Nanobody swaps against a Clostridioides difficile lysozyme family protein

The binder covers a surface where a short strand runs through a loop into a helix, with further loop and helix residues alongside. This surface belongs to a lysozyme family protein from Clostridioides difficile, possibly one domain of it, and the binder is a 118-residue nanobody. All structures and binding outcomes here come from computation, not measurement.

Target sequence: SSKNQGIDDLNVAIQSYNYGGGYVGYVAGKGKKHTFNLAESFAREKSGGKKVTYTNPIAIAKNGGWRYGYGNMFYVELVNQYLTVPQVSGELAQKVMNEALKYQGW

Starting nanobody: QVQLQESGGGLVQAGGSLRLSCAASGTLDSSYNLGWYRQAPGKERELVAGIDGTGRTYYADSVKSRFTISRDNAKNTVYLQMNSLKPEDTAVYYCAANNDVSVYKDYWGQGTQVTVSS

Computed backbone of the complex, before any changes:
Amino acid sequence: SSKNQGIDDLNVAIQSYNYGGGYVGYVAGKGKKHTFNLAESFAREKSGGKKVTYTNPIAIAKNGGWRYGYGNMFYVELVNQYLTVPQVSGELAQKVMNEALKYQGW
Amino acid sequence: QVQLQESGGGLVQAGGSLRLSCAASGTLDSSYNLGWYRQAPGKERELVAGIDGTGRTYYADSVKSRFTISRDNAKNTVYLQMNSLKPEDTAVYYCAANNDVSVYKDYWGQGTQVTVSS
Repeated sequence: SSKNQGIDDLNVAIQSYNYGGGYVGYVAGKGKKHTFNLAESFAREKSGGKKVTYTNPIAIAKNGGWRYGYGNMFYVELVNQYLTVPQVSGELAQKVMNEALKYQGW
Repeated sequence: QVQLQESGGGLVQAGGSLRLSCAASGTLDSSYNLGWYRQAPGKERELVAGIDGTGRTYYADSVKSRFTISRDNAKNTVYLQMNSLKPEDTAVYYCAANNDVSVYKDYWGQGTQVTVSS
């Protein structure tokens, strides 16, 4: 987990829920904090550069509506958006929040 | 697996309105992004409108204020209300869905023709 590698960034835990634990090690060697650029570069490497259509307004605003074909490099932005909109369906956000709380030692 | 089927296309005079529907065979929960794309002869497919699970929308500049996207998750349906249609809106309109979470796959409908006469 990210705590075993000296990482105390909730966004690493959130993104790793989507990407898997390999992202923890990836970030550990690159400043120990999640950034969109790190999430993007990890997905680029894992997908071999393959891009897929992604019809989500966050992605559309950022790059016209695509992501790399490994996991979801926008995952942190999506979770944060869901957590700030009270009427959003809670199943996905709640699952991610519950895992993140465990990861932060709660 | 999600299968998508568009309906509501047809011939309409400039200034007229059409409402496109896209029915999904699977459940469209809030993790799905839904969108309408269009392709005119000799042109690349372009994004027209999108809607996410929170209800946030996107519109291409060329259709802003004239088109409205909406979704009804209980009916597994996404809609495109098209008002003040112009000949330039003539195209095949495609419904698309993609998921925020799962292993990646795009789902596309077969398309419905919209023809706007002057």

Numbering is sequential along each chain and follows no antibody scheme. The strand carries target Val52 and Thr53, the loop Tyr54, Thr55 and Asn56, and the helix Pro57 and Ile60. Each step makes one or two swaps in the template, meaning the best design so far. Swaps are always in the binder.

Step 1. S102Y changes a CDR3 serine that only grazes target Arg67. Versus the starting template, the variant is predicted to be the stronger binder. Tyr102 also just brushes Arg67, but binder Val103 now rests on target Gly69, and binder Arg56 and Tyr58 on target Pro57. Arg56 loses its hold on target Gln81. The benefit seems indirect, since the new ring does little at the interface. S102Y enters the template.

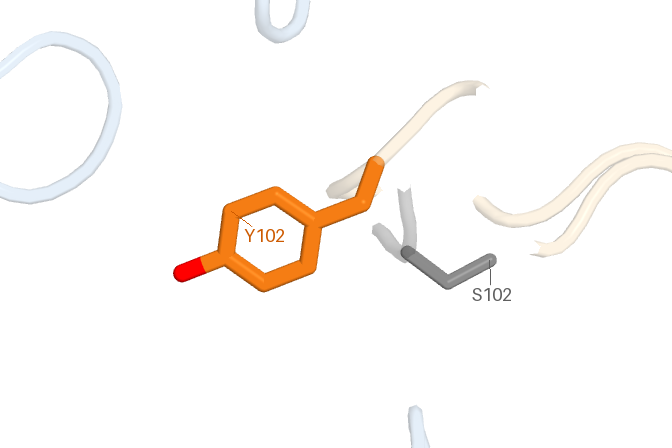
S102Y, with the old side chain gray and the new one orange; target residues, blue in these close-ups, are too distant to appear. In every panel, a dashed line is a polar contact in that particular model; a bond that most other predictions lack is treated as absent in the text.

Step 2. N33D and G35W both lie in CDR1. Asn33 sits against target Thr55 and Asn56 and hydrogen-bonds to the latter, while Gly35 skims Thr55. In this variant, predicted recognition of the target is far poorer, and no reliable pose emerges. Aspartate cannot donate a hydrogen bond as the amide can, and tryptophan may crowd Thr55, so either could be responsible.

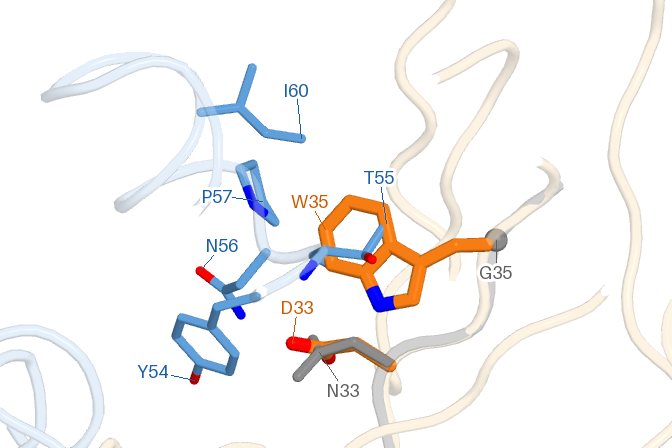
N33D and G35W overlaid on the template's pose, with target Tyr54, Thr55, Asn56, Pro57 and Ile60.

Step 3. N98R is paired with Y102S in CDR3. Asn98 lies against target Tyr54 and Thr55, hydrogen-bonding to both the side chain and backbone of Thr55; Tyr102 grazes target Arg67. With these swaps, the binder is expected to bind much less avidly. The model cannot place it with confidence. Ser102 allowed a pose in the starting design, so suspicion falls on arginine, which is probably too long for the bonds Asn98 makes.

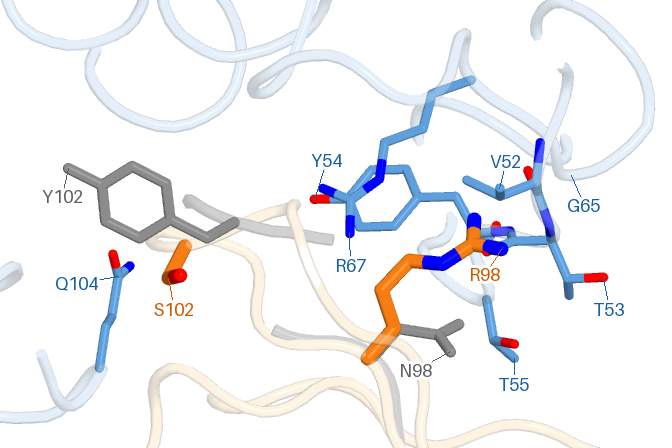
N98R and Y102S overlaid on the template's pose, with target Val52 to Thr55, Gly65, Arg67 and Gln104.

Step 4. N98Q alone lengthens the side chain that bonds to target Thr55 by one methylene. When it is applied, modelled contact with the target weakens sharply. No dependable pose is found. Because glutamine keeps the amide, the position appears to need the reach of asparagine as well as its chemistry.

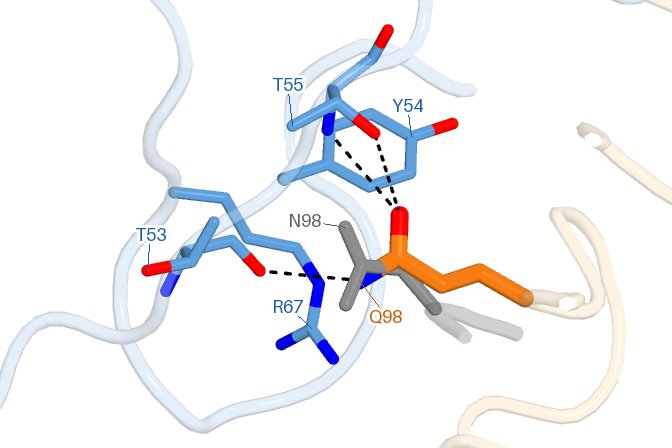
N98Q with target Thr53, Tyr54, Thr55 and Arg67.

Step 5. N33Y puts an aromatic ring in place of the amide that meets target Thr55 and Asn56. Relative to the template, it is predicted to bind far worse, and its placement is uncertain. The ring is likely too large to sit against the loop and preserve the bond to Asn56.

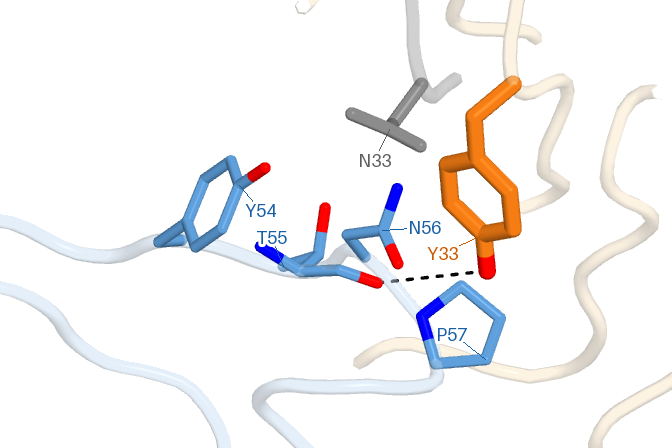
N33Y with target Tyr54, Thr55, Asn56 and Pro57.

Step 6. N33K comes with D106I. Asn33 bonds to target Asn56, and Asp106 of CDR3 forms a salt bridge with target Arg67 in this template. The variant is computed to be a much weaker binder, with no settled pose. Lysine is a poor mimic of a short amide and isoleucine cannot pair with arginine, but their effects cannot be separated.

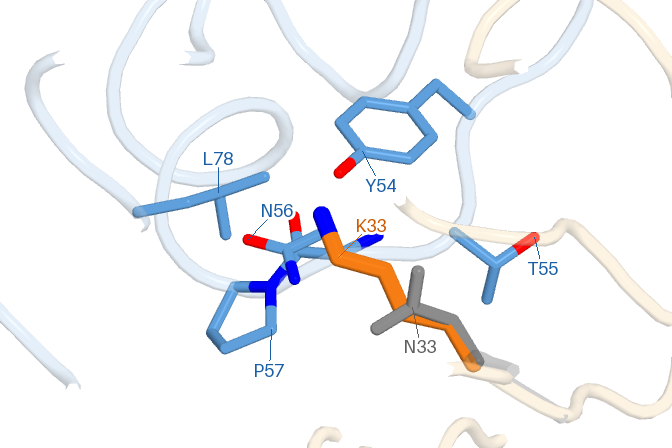
N33K overlaid on the template's pose, with target Tyr54 to Pro57 and Leu78.

Step 7. D29N and Y102L alter CDR1 Asp29, which has no lasting target contact here, and Tyr102, which brushes target Arg67. Recognition of the target is predicted to be poorer. Neither new residue engages the target steadily, and binder Val103 comes off target Gly69. A shift in CDR3 is plausible, though the contacts do not say which swap matters.

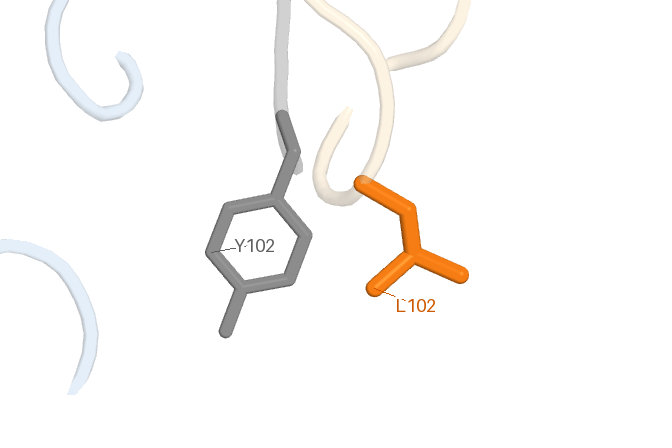
Y102L, with no target residue near enough to show.

Step 8. D52L replaces a CDR2 aspartate that rests on target Pro57. With leucine there, the binder is expected to bind far less avidly, and the model offers no trustworthy pose. A hydrophobic side chain might seem to suit proline, but the small carboxylate may fit the space better or help hold CDR2 in shape.

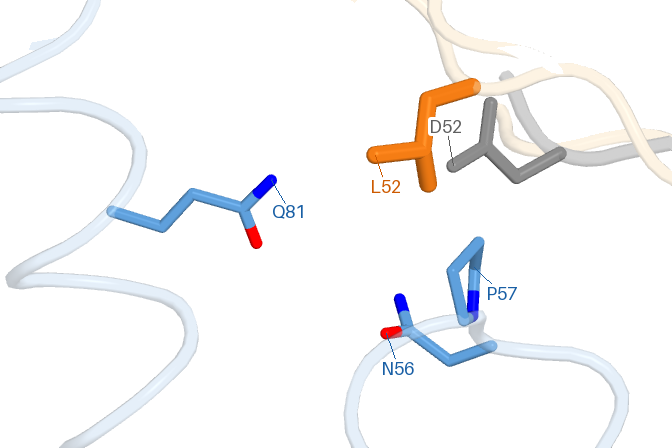
D52L with target Asn56, Pro57 and Gln81.

Step 9. L34M and Y58A are made together. Leu34 in CDR1 skims target Thr55; Tyr58 in CDR2 covers target Thr55, Pro57 and Ile60 and bonds to the Thr55 backbone. When both are applied, contact with the target is predicted to strengthen. Met34 remains peripheral, and Ala58 still meets Pro57 and Ile60. Binder Arg56 returns to target Gln81 and binder Asp100 gains a hydrogen bond to target Asn56, while binder Ser30 loses a backbone bond to target Tyr82. Removing the ring may let the binder settle differently, though Met34 could also contribute. Both swaps join the template.

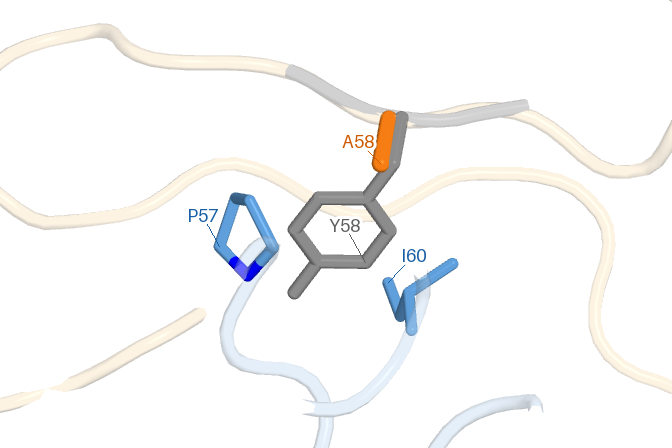
Y58A with target Pro57 and Ile60, the earlier binder overlaid on the variant's pose.

Step 10. D52Y and R56W bring two aromatics into CDR2, where Asp52 touches target Pro57 and Arg56 touches target Gln81. Relative to the template, the variant is computed to bind far worse, and no convincing pose results. Crowding against the target is a reasonable guess, and step 8 already suggests that position 52 resists larger, less polar residues.

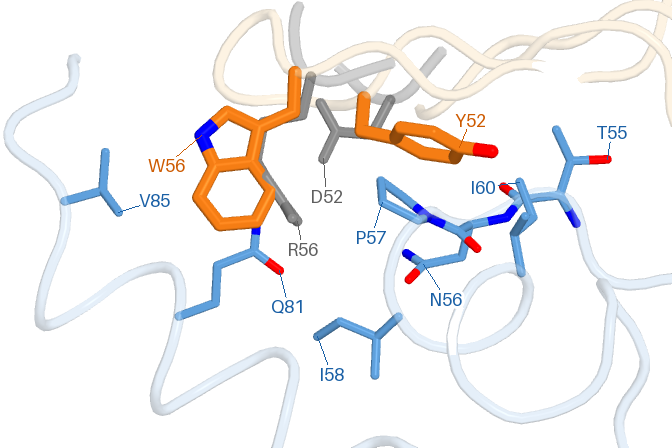
D52Y and R56W with target Thr55 to Ile58, Ile60, Gln81 and Val85.

Step 11. I51F accompanies Y102T. Ile51 in CDR2 lightly touches target Thr55 and Pro57, as Tyr102 does target Arg67. Versus the template, this is expected to be a much weaker binder, and it cannot be placed reliably. Such faint contacts do not explain the loss; either swap might disturb the binder's own loops.

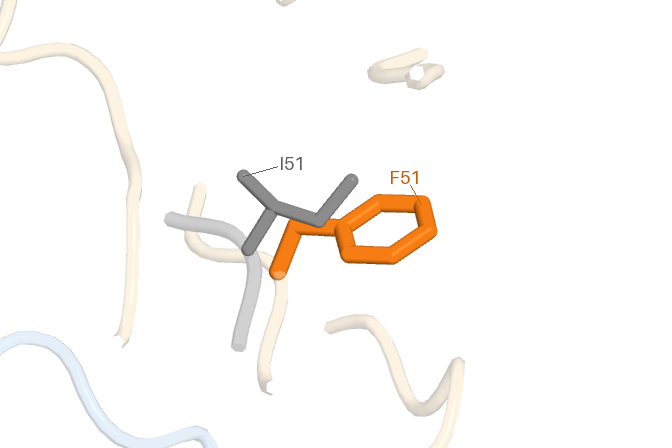
I51F, with no target residue within drawing range.

Step 12. N99L changes a CDR3 residue whose backbone hydrogen-bonds to target Arg67. Predicted recognition in this variant is poorer. Leu99 only grazes target Tyr54 and Arg67. Binder Asp100 gains packing on Tyr54 but loses its own backbone bond to Arg67, and binder Val103 leaves target Gly69. Leucine may reshape CDR3 without offering enough in return.

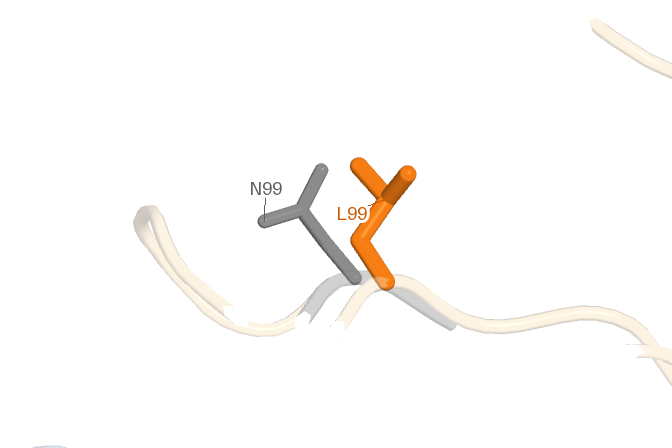
N99L, with no target residue close enough to include.

Step 13. D29Q is combined with V103P. In this template Asp29 forms a salt bridge with target Lys95, and Val103 rests on target Val52 and Gly69. With these swaps, the binder is predicted to bind more avidly. Neither new residue keeps a steady contact. Instead, binder Tyr104 lies on Val52 and bonds to the backbone of target Thr53, and binder Asp100 leans on target Tyr54. The backbone bonds from binder Asn99 and Asp100 to target Arg67 disappear, as does the contact of binder Thr54 with target Tyr82. Proline may steer Tyr104 toward the strand, but neither swap is tested alone. Both enter the template.

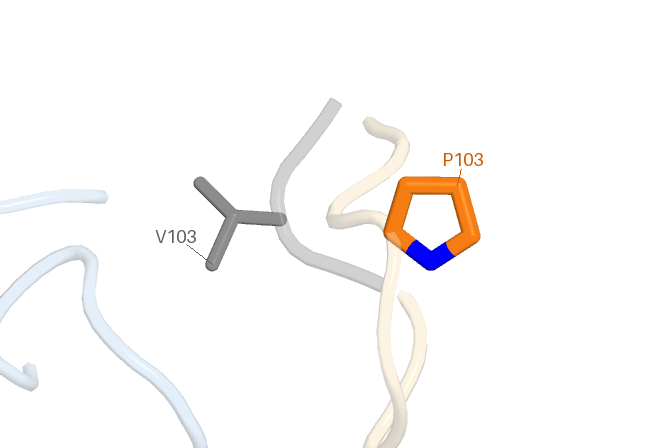
V103P, the earlier binder overlaid on the variant's pose, with no target residue near enough to draw.

Step 14. G50D and N98P replace CDR2 Gly50, which skims target Thr55, Pro57 and Ile60, and Asn98, which bonds twice to Thr55. When they are applied, contact with the target is expected to weaken greatly. The binder adopts another pose, with Asp50 brushing target Lys51, Val52 and Thr53 and Pro98 making no lasting contact. Proline cannot supply the amide's bonds, and aspartate may also lack room at position 50.

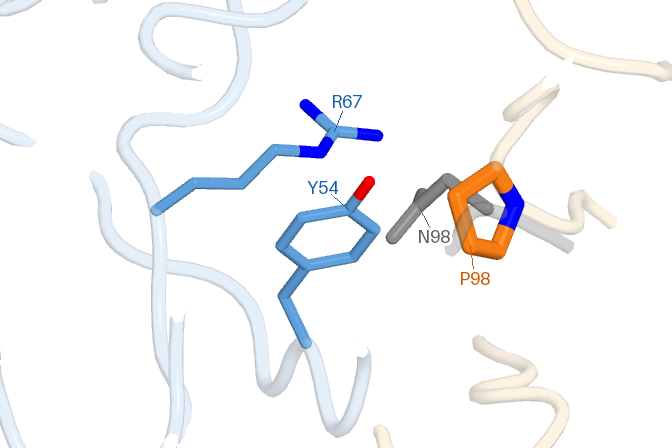
N98P with target Tyr54 and Arg67, the earlier binder overlaid on the variant's pose.

Step 15. T57S removes a methyl from a CDR2 residue that grazes target Pro57. Relative to the template, it is predicted to bind about the same. Ser57 grazes Pro57 too. Around target Thr55, binder Met34 gains a backbone bond, binder Tyr37 trades its hydrogen bond for packing, and binder Asn98 loses packing. The methyl seems dispensable, and the template keeps Thr57.

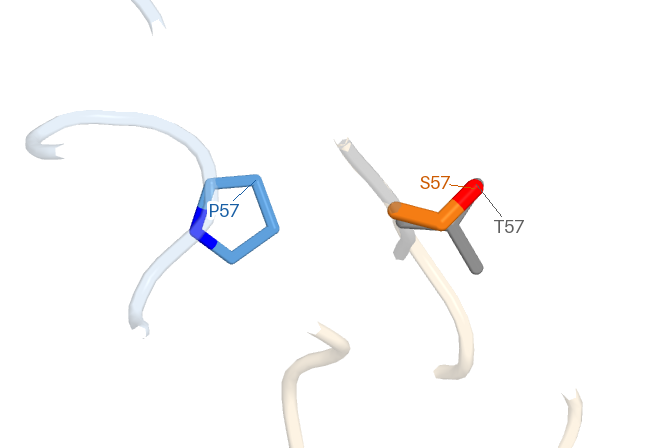
T57S with target Pro57.

Step 16. N33R is tried with T57S, changing the partner of target Asn56 along with the residue that skims target Pro57. The variant is modelled as a far weaker binder than the template, and it has no reliable pose. Since T57S alone makes little difference, arginine is the likely cause, presumably because it cannot reproduce the compact fit of Asn33.

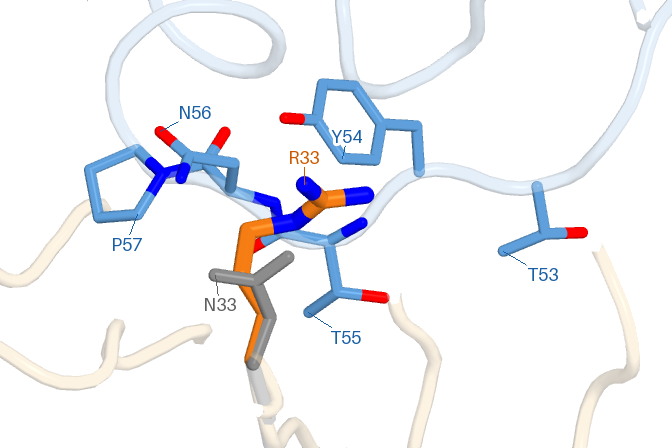
N33R overlaid on the template's pose, with target Thr53 to Pro57.

Step 17. Q29D restores aspartate where Gln29 has no steady contact, and A58G strips the methyl that meets target Pro57 and Ile60. Recognition of the target is expected to be poorer. Asp29 stays unengaged, and Gly58 only skims the two helix residues. Contacts around target Thr55 shift as in step 15, binder Asn99 regains its bond to target Arg67, and binder Tyr104 leaves target Val52. Lost hydrophobic packing is a plausible reason, though Q29D may play a part.

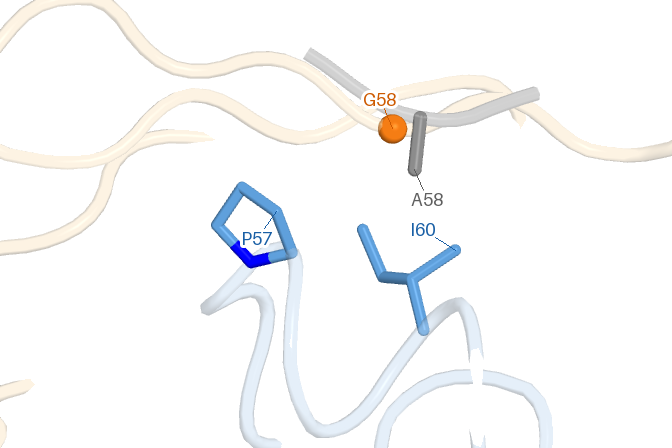
A58G with target Pro57 and Ile60.

The best design is the template from step 13, carrying D29Q, L34M, Y58A, S102Y and V103P. It is predicted to bind far better than the start, with a confidently modelled interface.

Final nanobody: QVQLQESGGGLVQAGGSLRLSCAASGTLQSSYNMGWYRQAPGKERELVAGIDGTGRTAYADSVKSRFTISRDNAKNTVYLQMNSLKPEDTAVYYCAANNDVYPYKDYWGQGTQVTVSS

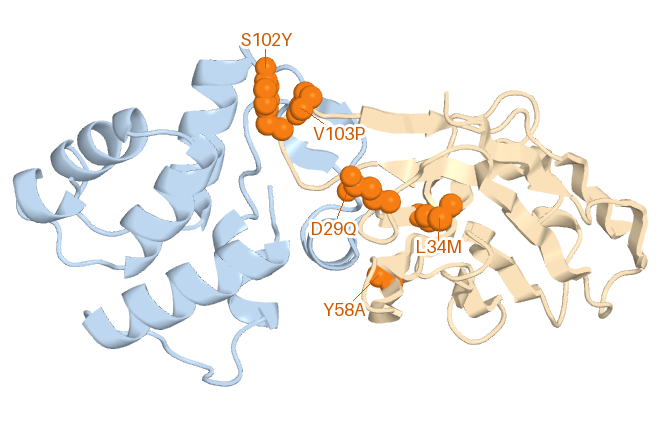
The final complex, with the target pale blue, the binder pale orange and side chains that differ from the start as orange spheres.

The predictions favor a binder that meets the target's Tyr54 to Asn56 loop with short polar side chains. Binder Asn98 bonds to Thr55 and binder Asn33 to Asn56, and every variant that replaces either fares far worse. Binder Tyr37 adds a bond to Thr55, while binder Asp100 bonds to Tyr54, Asn56 and target Asn72 and touches target Leu78, though neither position is varied.

At target Pro57 and Ile60, the favored arrangement is compact, with binder Asp52 and Ala58 supported by framework Leu47, and binder Arg56 reaching target Gln81. Along the strand, binder Tyr104 and Trp108 lay aromatic side chains on target Val52 and Thr53. Binder Tyr102 and Pro103 may help indirectly through the shape of CDR3.

The predictions argue against longer or bulkier side chains at binder positions 33 and 98, large hydrophobic ones at 52, and leucine at 99. With less certainty, because the swaps come in pairs, they also disfavor added bulk at 35, 50 and 51 and glycine at 58.